Substitutions in a minibinder against a Streptomyces primase/polymerase domain protein

The target was the DNA primase/polymerase bifunctional N-terminal domain-containing protein from Streptomyces.

Target sequence: MDHHRHCPAGRVRRGVPDNLLEPTGRLSNVLAAWARGGPAEVPAGIGFDVLRMPAGLARPALARMRAYGTRTGPVVFGPSGAEFLVRVHSAGGWREPDAALLPRGELVLLPPPEAGPDRPVGERAWLVRPVHHCAGMASGWGVAWGGELSEPYREAHAARAETAADPAS

Starting minibinder: MFTEERLEKFRTRFDSPERQVALAIARALANGEPLTEEQEAEVEYSKEQGPGREAMLRELAEAIRSGTLDAAVAQ

Modelled complex:
Amino acid sequence: MDHHRHCPAGRVRRGVPDNLLEPTGRLSNVLAAWARGGPAEVPAGIGFDVLRMPAGLARPALARMRAYGTRTGPVVFGPSGAEFLVRVHSAGGWREPDAALLPRGELVLLPPPEAGPDRPVGERAWLVRPVHHCAGMASGWGVAWGGELSEPYREAHAARAETAADPAS
Amino acid sequence: MFTEERLEKFRTRFDSPERQVALAIARALANGEPLTEEQEAEVEYSKEQGPGREAMLRELAEAIRSGTLDAAVAQ
């Protein structure tokens, strides 16, 4: 029986993205790690791809994505920078500087869905929290299309470079 | 609020499934048609992300209704 009290008004809520985790075969392990208060290891490239961006560009890029109404998907902020969860195979044309598509099988650490910037877990927090679809999910639902992130990231990167090129200002 | 620059960027980037979904929702809203279950879930997801994406969908629907978007979409 699949009962989710926190979906009474809608079909979607912030929570465990089980449709992204089930393809990895790690959902039970992830839930157990979160129940023990730690982050969970999840391989990239299976249920979602991961674009890793420099920490200093994460918030400026997100601000541009929000201003454009871009579907961002979940975003983890941590020691390696910002990790954007995207649809598998949606970032194959990614050519933007200083950001990288993680190779398939590379482990990322995902904090529990409730870990925000004020309460990080394992030094990681969601800048954009994952969602749970109450009625069951198509594979890959609830993430960004990686190619859609290129333009706002490029603009944020360019704005940072202009500021660095004129430090006397 | 959608600026002309922001709307033009959206029109020229209809090359992903995500933007095709957004466009289909906006067309349904512009025509006064009911959304499918999947489209309703996408709208609810947009609300969970904050006001920017939901506002974008409504403004895109208005651009379709007014004819502002049709030339770019016909590509």
């Amino acid at each position: 029986m699949d009962h989710h009290r926190h979906c009474p008004a809608g079909r979607v809520r912030r929570g465990v993205p089980d449709n992204l985790l089930e393809p990895t075969g790690r959902l039970s392990n992830v839930l157990a790690a979160w129940a023990r208060g730690g982050p969970a290891e999840v391989p990239a490239g299976i249920g979602f791809d991961v674009l890793r961006m420099p920490a200093g560009l994460a918030r400026p890029a997100l601000a541009r994505m929000r201003a454009y109404g871009t579907r961002t998907g979940p975003v983890v902020f941590g020691p390696s920078g910002a990790e954007f969860l995207v649809r598998v195979h949606s970032a194959g044309g990614w050519r933007e500087p200083d950001a990288a598509l993680l190779p398939r099988g590379e482990l990322v650490l995902l904090p529990p869905p409730e870990a925000g910037p004020d309460r990080p877990v394992g030094e990681r927090a969601w800048l954009v929290r994952p969602v749970h679809h109450c009625a069951g999910m198509a594979s890959g639902w609830g993430v960004a299309w990686g190619g859609e992130l290129s333009e706002p990231y490029r603009e944020a990167h360019a704005a940072r470079a202009e500021t660095a090129a004129d430090p006397a200002s | 609020m959608f600026t002309e620059e922001r709307l033009e960027k959206f029109r020229t980037r209809f090359d992903s499934p995500e933007r095709q979904v957004a466009l289909a929702i906006a067309r349904a809203l512009a025509n006064g048609e009911p959304l499918t279950e999947e489209q309703e879930a996408e709208v609810e997801y947009s609300k969970e992300q904050g006001p920017g994406r939901e506002a974008m969908l409504r403004e895109l629907a208005e651009a379709i209704r007014s004819g502002t978007l049709d030339a770019a979409v016909a590509q």

Nothing was measured in a lab, so every structure and effect below is a computed prediction.

Round 1. Lys9Arg + Gln49Phe + Gly50Gln was predicted to bind better and became the current lead. In binder helix 1, Arg9 kept lysine's salt bridges to target Glu151 and Glu155 and added a hydrogen bond to target Tyr68. Phe49, in helix 3, traded a hydrogen bond to target Thr72 for packing against target Arg14 and Val131. Loop residue Gln50 reached the target's Thr70 backbone and Arg71, where glycine had no steady contact. Any of the three could have helped.

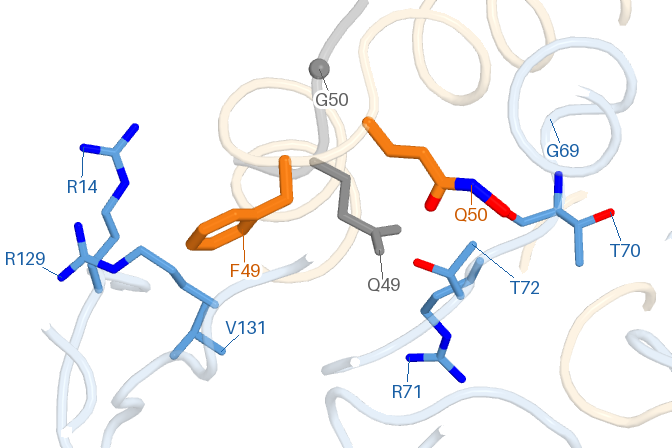
Gln49Phe + Gly50Gln near target Arg14, Thr70, Arg71 and Val131, with old side chains gray, new ones orange and target residues blue. The close-ups each come from a single predicted structure, whose polar contacts are dashed; the text goes by what most predictions agree on, which may be fewer bonds.

Round 2. Glu18Gln + Glu44Ile + Gln50Met underperformed in silico and was dropped. Gln18 (helix 2) and Met50 still lay against target Arg71, but lost backbone hydrogen bonds to target Arg71 and Thr70, respectively. Ile44 (helix 3) gave up a salt bridge to target Arg11 and a hydrogen bond to target Val12. Losing these polar contacts probably outweighed relieving the repulsion between Glu18 and target Glu148.

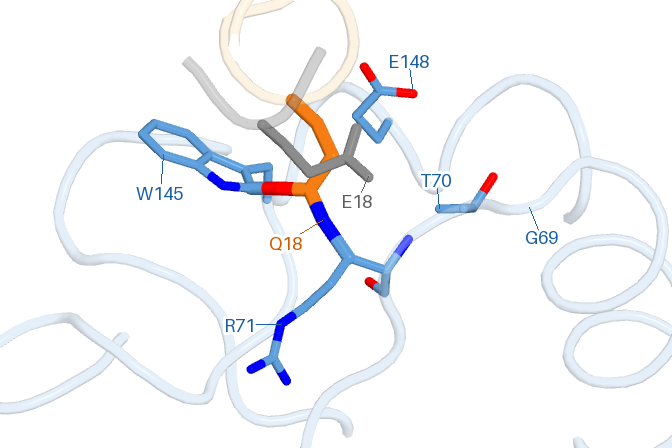
Glu18Gln beside target Arg71, Trp145 and Glu148.

Round 3. With Arg19Ser + Arg53Pro, predicted affinity fell sharply, and no reliable complex emerged. Arg19, in helix 2, had paired with target Glu148. Arg53, in helix 4, had hydrogen-bonded to the target's Gly69 backbone and leaned on its Arg71. Proline could not reach that far and may also have disturbed the helix.

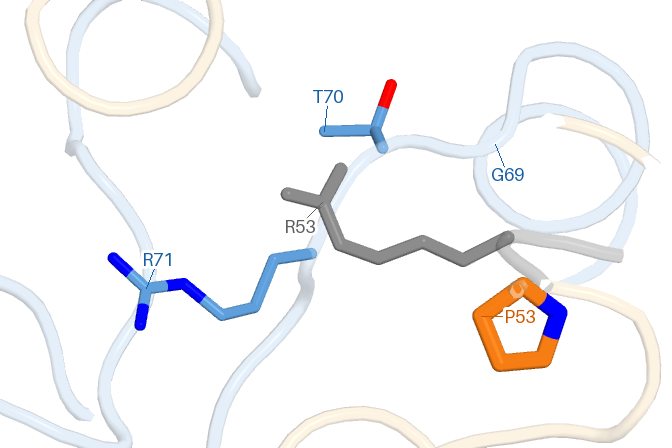
Arg53Pro laid onto the lead's pose near target Gly69, Thr70 and Arg71.

Round 4. Pro17Leu + Glu42Arg + Glu48Asp ranked far lower, leaving the binder's placement uncertain. Pro17, in helix 2, had rested on target Trp145, while Glu48 had no steady partner. Glu42, in helix 3, had formed a salt bridge with target Arg71, so charge reversal there was a plausible cause.

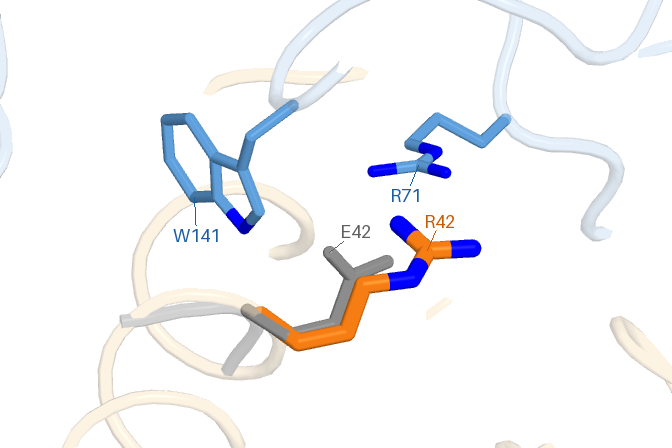
Glu42Arg laid onto the lead's pose beside target Arg71 and Trp141.

Round 5. Glu42Met + Gln50Asn + Gly52Asn was predicted to bind much worse, with no dependable pose. Methionine removed the charge facing target Arg71, and Asn50 shortened the side chain that had reached target Thr70. Asn52 added bulk in helix 4, where glycine had just grazed target Arg66 and Gly69.

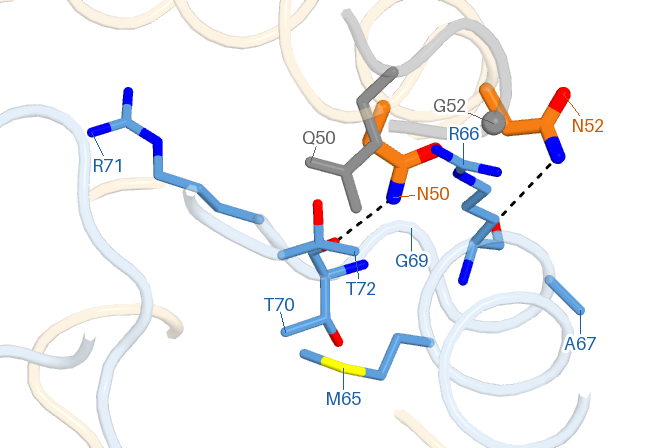
Gln50Asn + Gly52Asn near target Arg66, Gly69, Thr70 and Arg71.

Round 6. For Arg9Val + Pro17Ala + Phe49Trp, predicted affinity was far lower and the docking was unresolved. Valine could not replace Arg9's salt bridges to target Glu151 and Glu155. Alanine offered target Trp145 less surface, and tryptophan may have fitted poorly against target Arg14 and Val131.

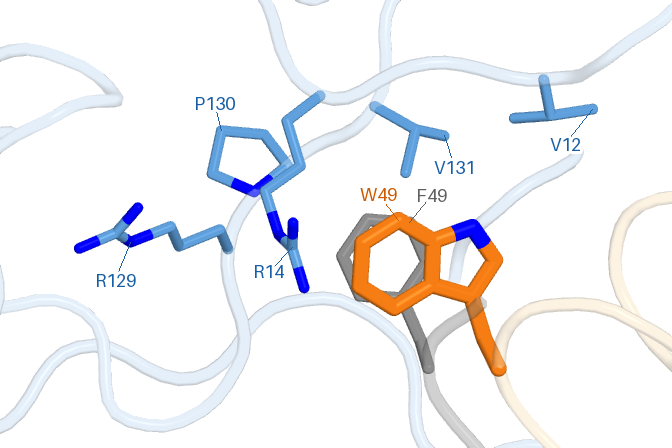
Phe49Trp near target Val12, Arg14 and Val131.

Round 7. Glu18Asp + Tyr45Phe ranked about the same, so the current lead stayed. Asp18 moved its backbone hydrogen bond from target Arg71 to target Trp145. In helix 3, Phe45 kept tyrosine's contacts with target Val12, Arg71 and Val131, exchanging Trp141 for Gly142. The hydroxyl appeared dispensable.

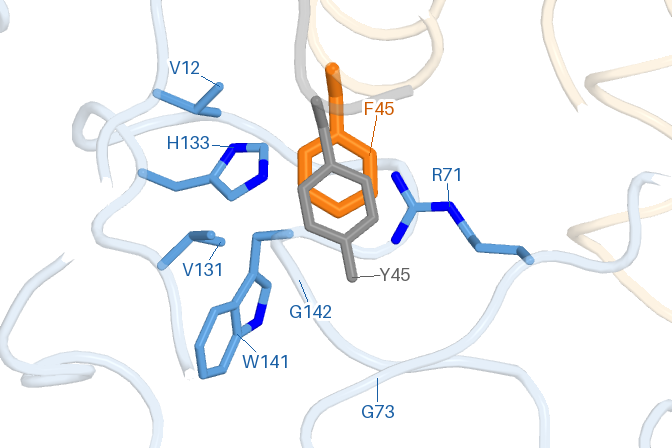
Tyr45Phe among target Val12, Arg71, Val131, Trp141 and Gly142.

Round 8. Glu18Lys + Arg19Lys + Glu37Lys underperformed badly in silico and gave no trustworthy complex. Lys18 put a positive charge where glutamate had touched target Arg71, a likely source of repulsion. Lys19 preserved the charge that had faced target Glu148, and Glu37, in helix 3, had made no lasting contact.

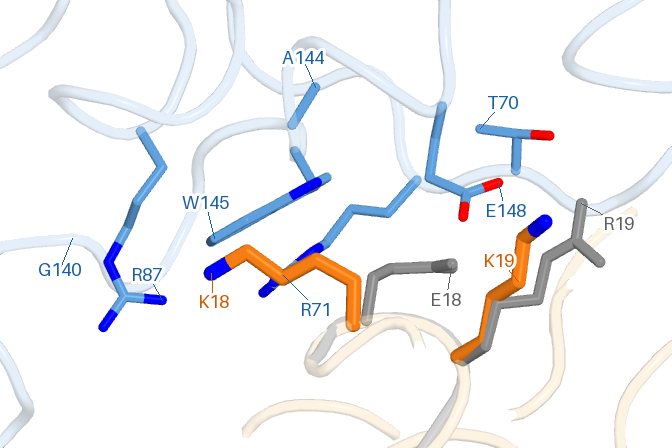
Glu18Lys + Arg19Lys laid onto the lead's pose near target Arg71, Trp145 and Glu148.

Round 9. Predicted affinity fell with Tyr45Phe + Met56Phe, and the pair was set aside. Phe45 kept all of tyrosine's packing partners, while Phe56, in helix 4, touched target Tyr68 as well as Gly69. Binder Arg19 lost its salt bridge to target Glu148, but the contacts at the substituted positions did not explain the decline.

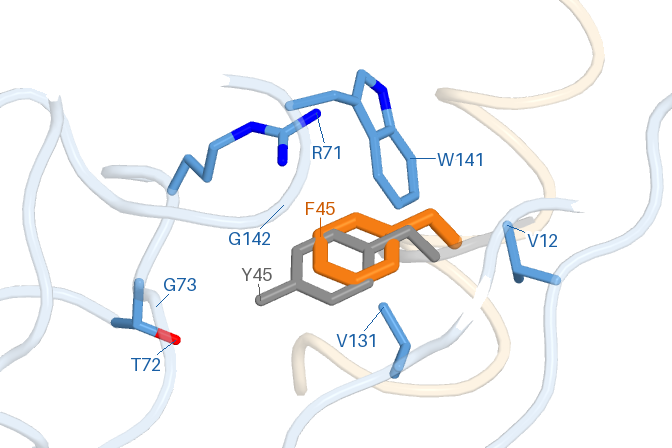
Tyr45Phe against target Val12, Arg71, Val131 and Trp141.

Round 10. Glu42Gln + Tyr45Asp ranked much lower, without a credible binding pose. Glutamine neutralized the partner of target Arg71. Aspartate replaced a ring nestled among target Val12, Val131 and Trp141 with a small charged group, probably a poor match for that nonpolar patch.

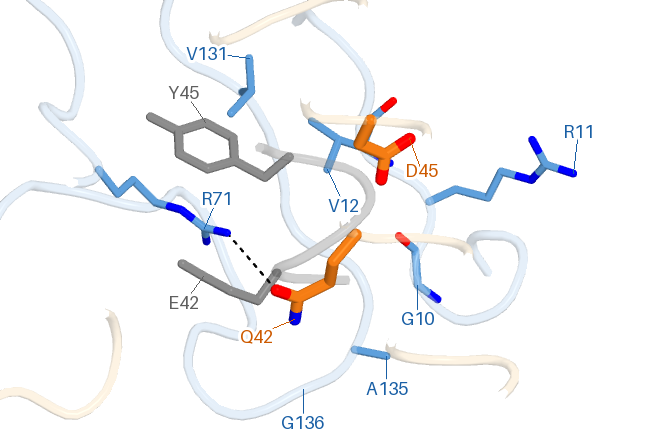
Glu42Gln + Tyr45Asp near target Val12, Arg71 and Val131.

Round 11. Glu18Asp + Glu44Asp + Met56Phe outperformed the current lead in silico and replaced it. Asp18 left target Arg71 and settled against target Glu148, despite their like charges. Asp44 only brushed target Arg11 and Val12, and Phe56 covered target Gly69 as methionine had. Binder Arg19 again lost its salt bridge. These mostly reduced contacts did not account for the gain.

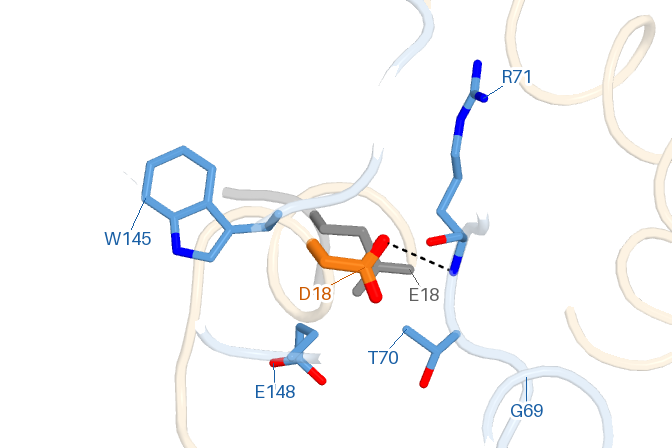
Glu18Asp near target Arg71, Trp145 and Glu148.

Round 12. Phe14Leu + Arg53Tyr + Phe56Tyr was predicted to bind far worse and could not be placed with confidence. Loop residue Phe14 had scarcely met target Glu148, and Tyr56 added a hydroxyl to the ring on target Gly69. Tyr53 replaced the flexible arginine that had hydrogen-bonded to Gly69's backbone, perhaps the larger disruption.

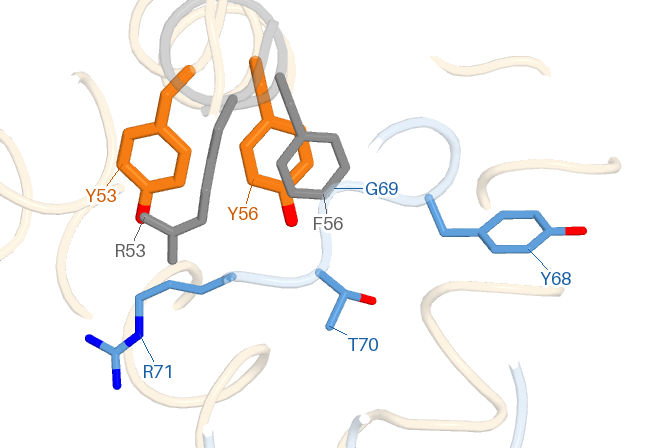
Arg53Tyr + Phe56Tyr beside target Tyr68, Gly69 and Arg71.

Round 13. Predicted affinity rose with Thr12Arg + Arg19Ser, and both were carried forward. Neither old side chain had a steady contact in the current lead. Arg12, in helix 1, now formed a salt bridge with target Glu151, while Ser19 hydrogen-bonded to target Glu148 through both side chain and backbone. Asp18 also regained target Arg71 and Trp145. Serine's acceptance here pointed to Pro53 as the problem in round 3, although the background differed.

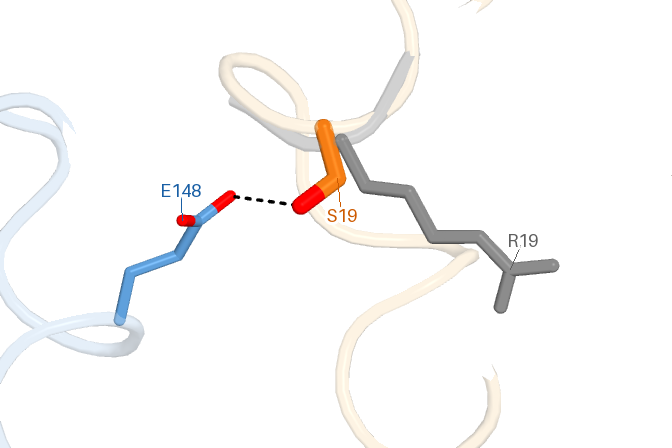
Arg19Ser beside target Glu148.

Round 14. Ala30Val + Tyr45Phe + Ala55Arg ranked higher and became the current lead. Val30, in helix 2, stayed off the interface, and Arg55, in helix 4, only skimmed target Arg66 and Ala67. Phe45 kept target Arg71 and Val131 but lost Trp141. Binder Arg13 gained a salt bridge to target Glu148, which may have helped. Given rounds 7 and 9, Phe45 looked tolerated rather than clearly beneficial.

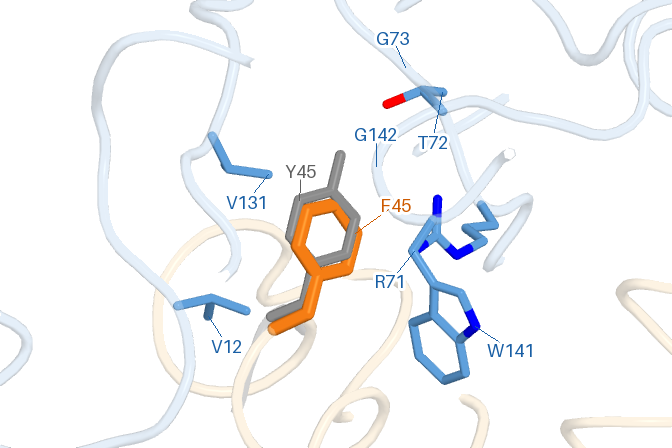
Tyr45Phe near target Arg71, Val131 and Trp141.

Round 15. With Glu38Tyr + Phe45Leu + Arg53Tyr, predicted affinity was much lower and no convincing complex formed. Glu38, in helix 3, had sat at the fringe of target Met137 and Trp141. Leucine removed the flat ring against target Arg71 and Val131, and Tyr53 again replaced the arginine bonded to target Gly69. Either loss could have mattered.

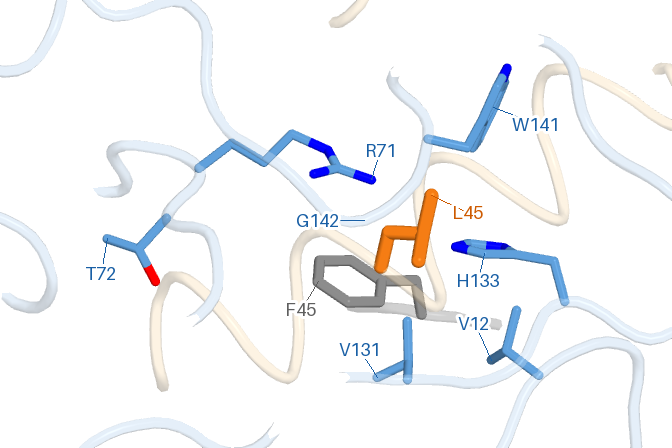
Phe45Leu laid onto the lead's pose among target Val12, Arg71, Val131 and Trp141.

Round 16. Asp18Glu + Asp44Glu, restoring both starting residues, was predicted to bind worse and was not kept. Glu18 still touched target Trp145 but lost the hydrogen bond to its backbone and the contact with target Arg71. Glu44 gained packing and a backbone hydrogen bond around target Arg11, but lost the salt bridge Asp44 had by then formed with it. Binder Arg13 also lost its bridge to target Glu148. The shorter acids apparently fitted better, at least as a pair.

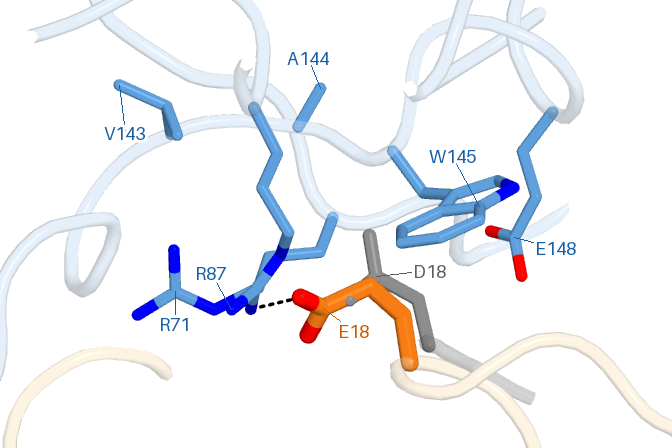
Asp18Glu near target Arg71, Trp145 and Glu148.

Round 17. Ala41Ser + Glu42Gln + Asp44Asn ranked far lower, with no reliable pose. Serine put a hydroxyl where helix 3's Ala41 had tucked against target Arg11, Met137 and Trp141. The two amides removed the charges paired with target Arg71 and Arg11, probably a heavy loss.

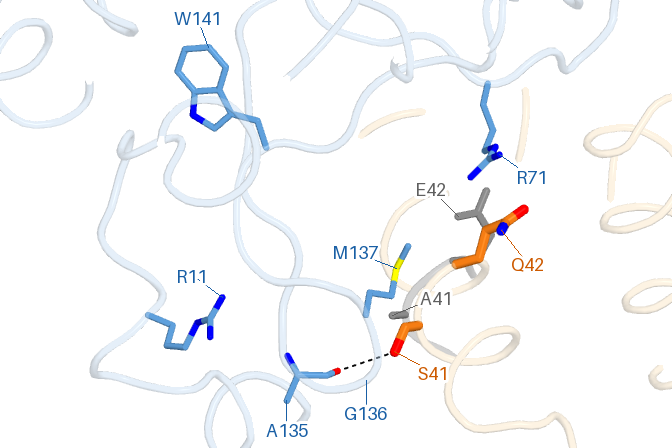
Ala41Ser + Glu42Gln near target Arg11, Arg71, Met137 and Trp141.

The best design was the lead from round 14, which ranked far higher than the start and had a confidently predicted interface.

Final minibinder: MFTEERLERFRRRFDSPDSQVALAIARALVNGEPLTEEQEAEVDFSKEFQPGRERFLRELAEAIRSGTLDAAVAQ

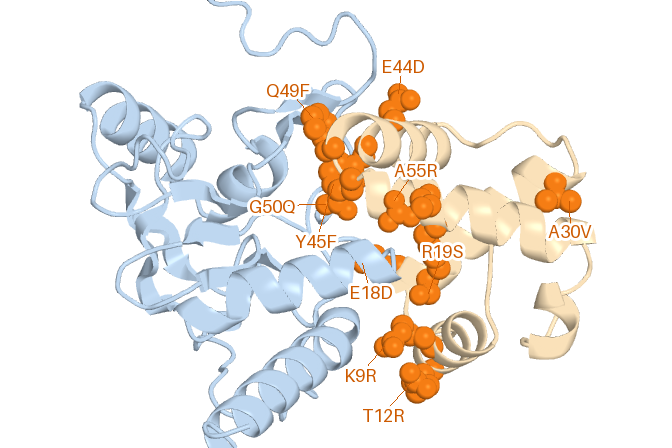
The final complex, with the target pale blue, the binder pale orange and side chains differing from the start as orange spheres.

For this target, the predictions favored matching charges on both sides of the site. Binder Arg9, Arg12 and Arg13 met the target's acidic Glu148, Glu151 and Glu155, with small polar Ser16 and Ser19 also bonding to Glu148. Binder Glu42 paired with target Arg71, and Glu40 and Asp44 with target Arg11. Pro17 and a short acid at 18 suited target Trp145. Aromatic rings at 45 and 49 covered target Val131, beside a small nonpolar Ala41. Gln50 and Arg53 supplied hydrogen bonds to the target's Gly69 to Thr72 loop.

The predictions argued against removing the charge at 42, replacing Arg53, losing the ring at 45 or putting a positive charge at 18. Every variant that did so ranked far lower, though each also carried other substitutions, so no single position was shown to be essential.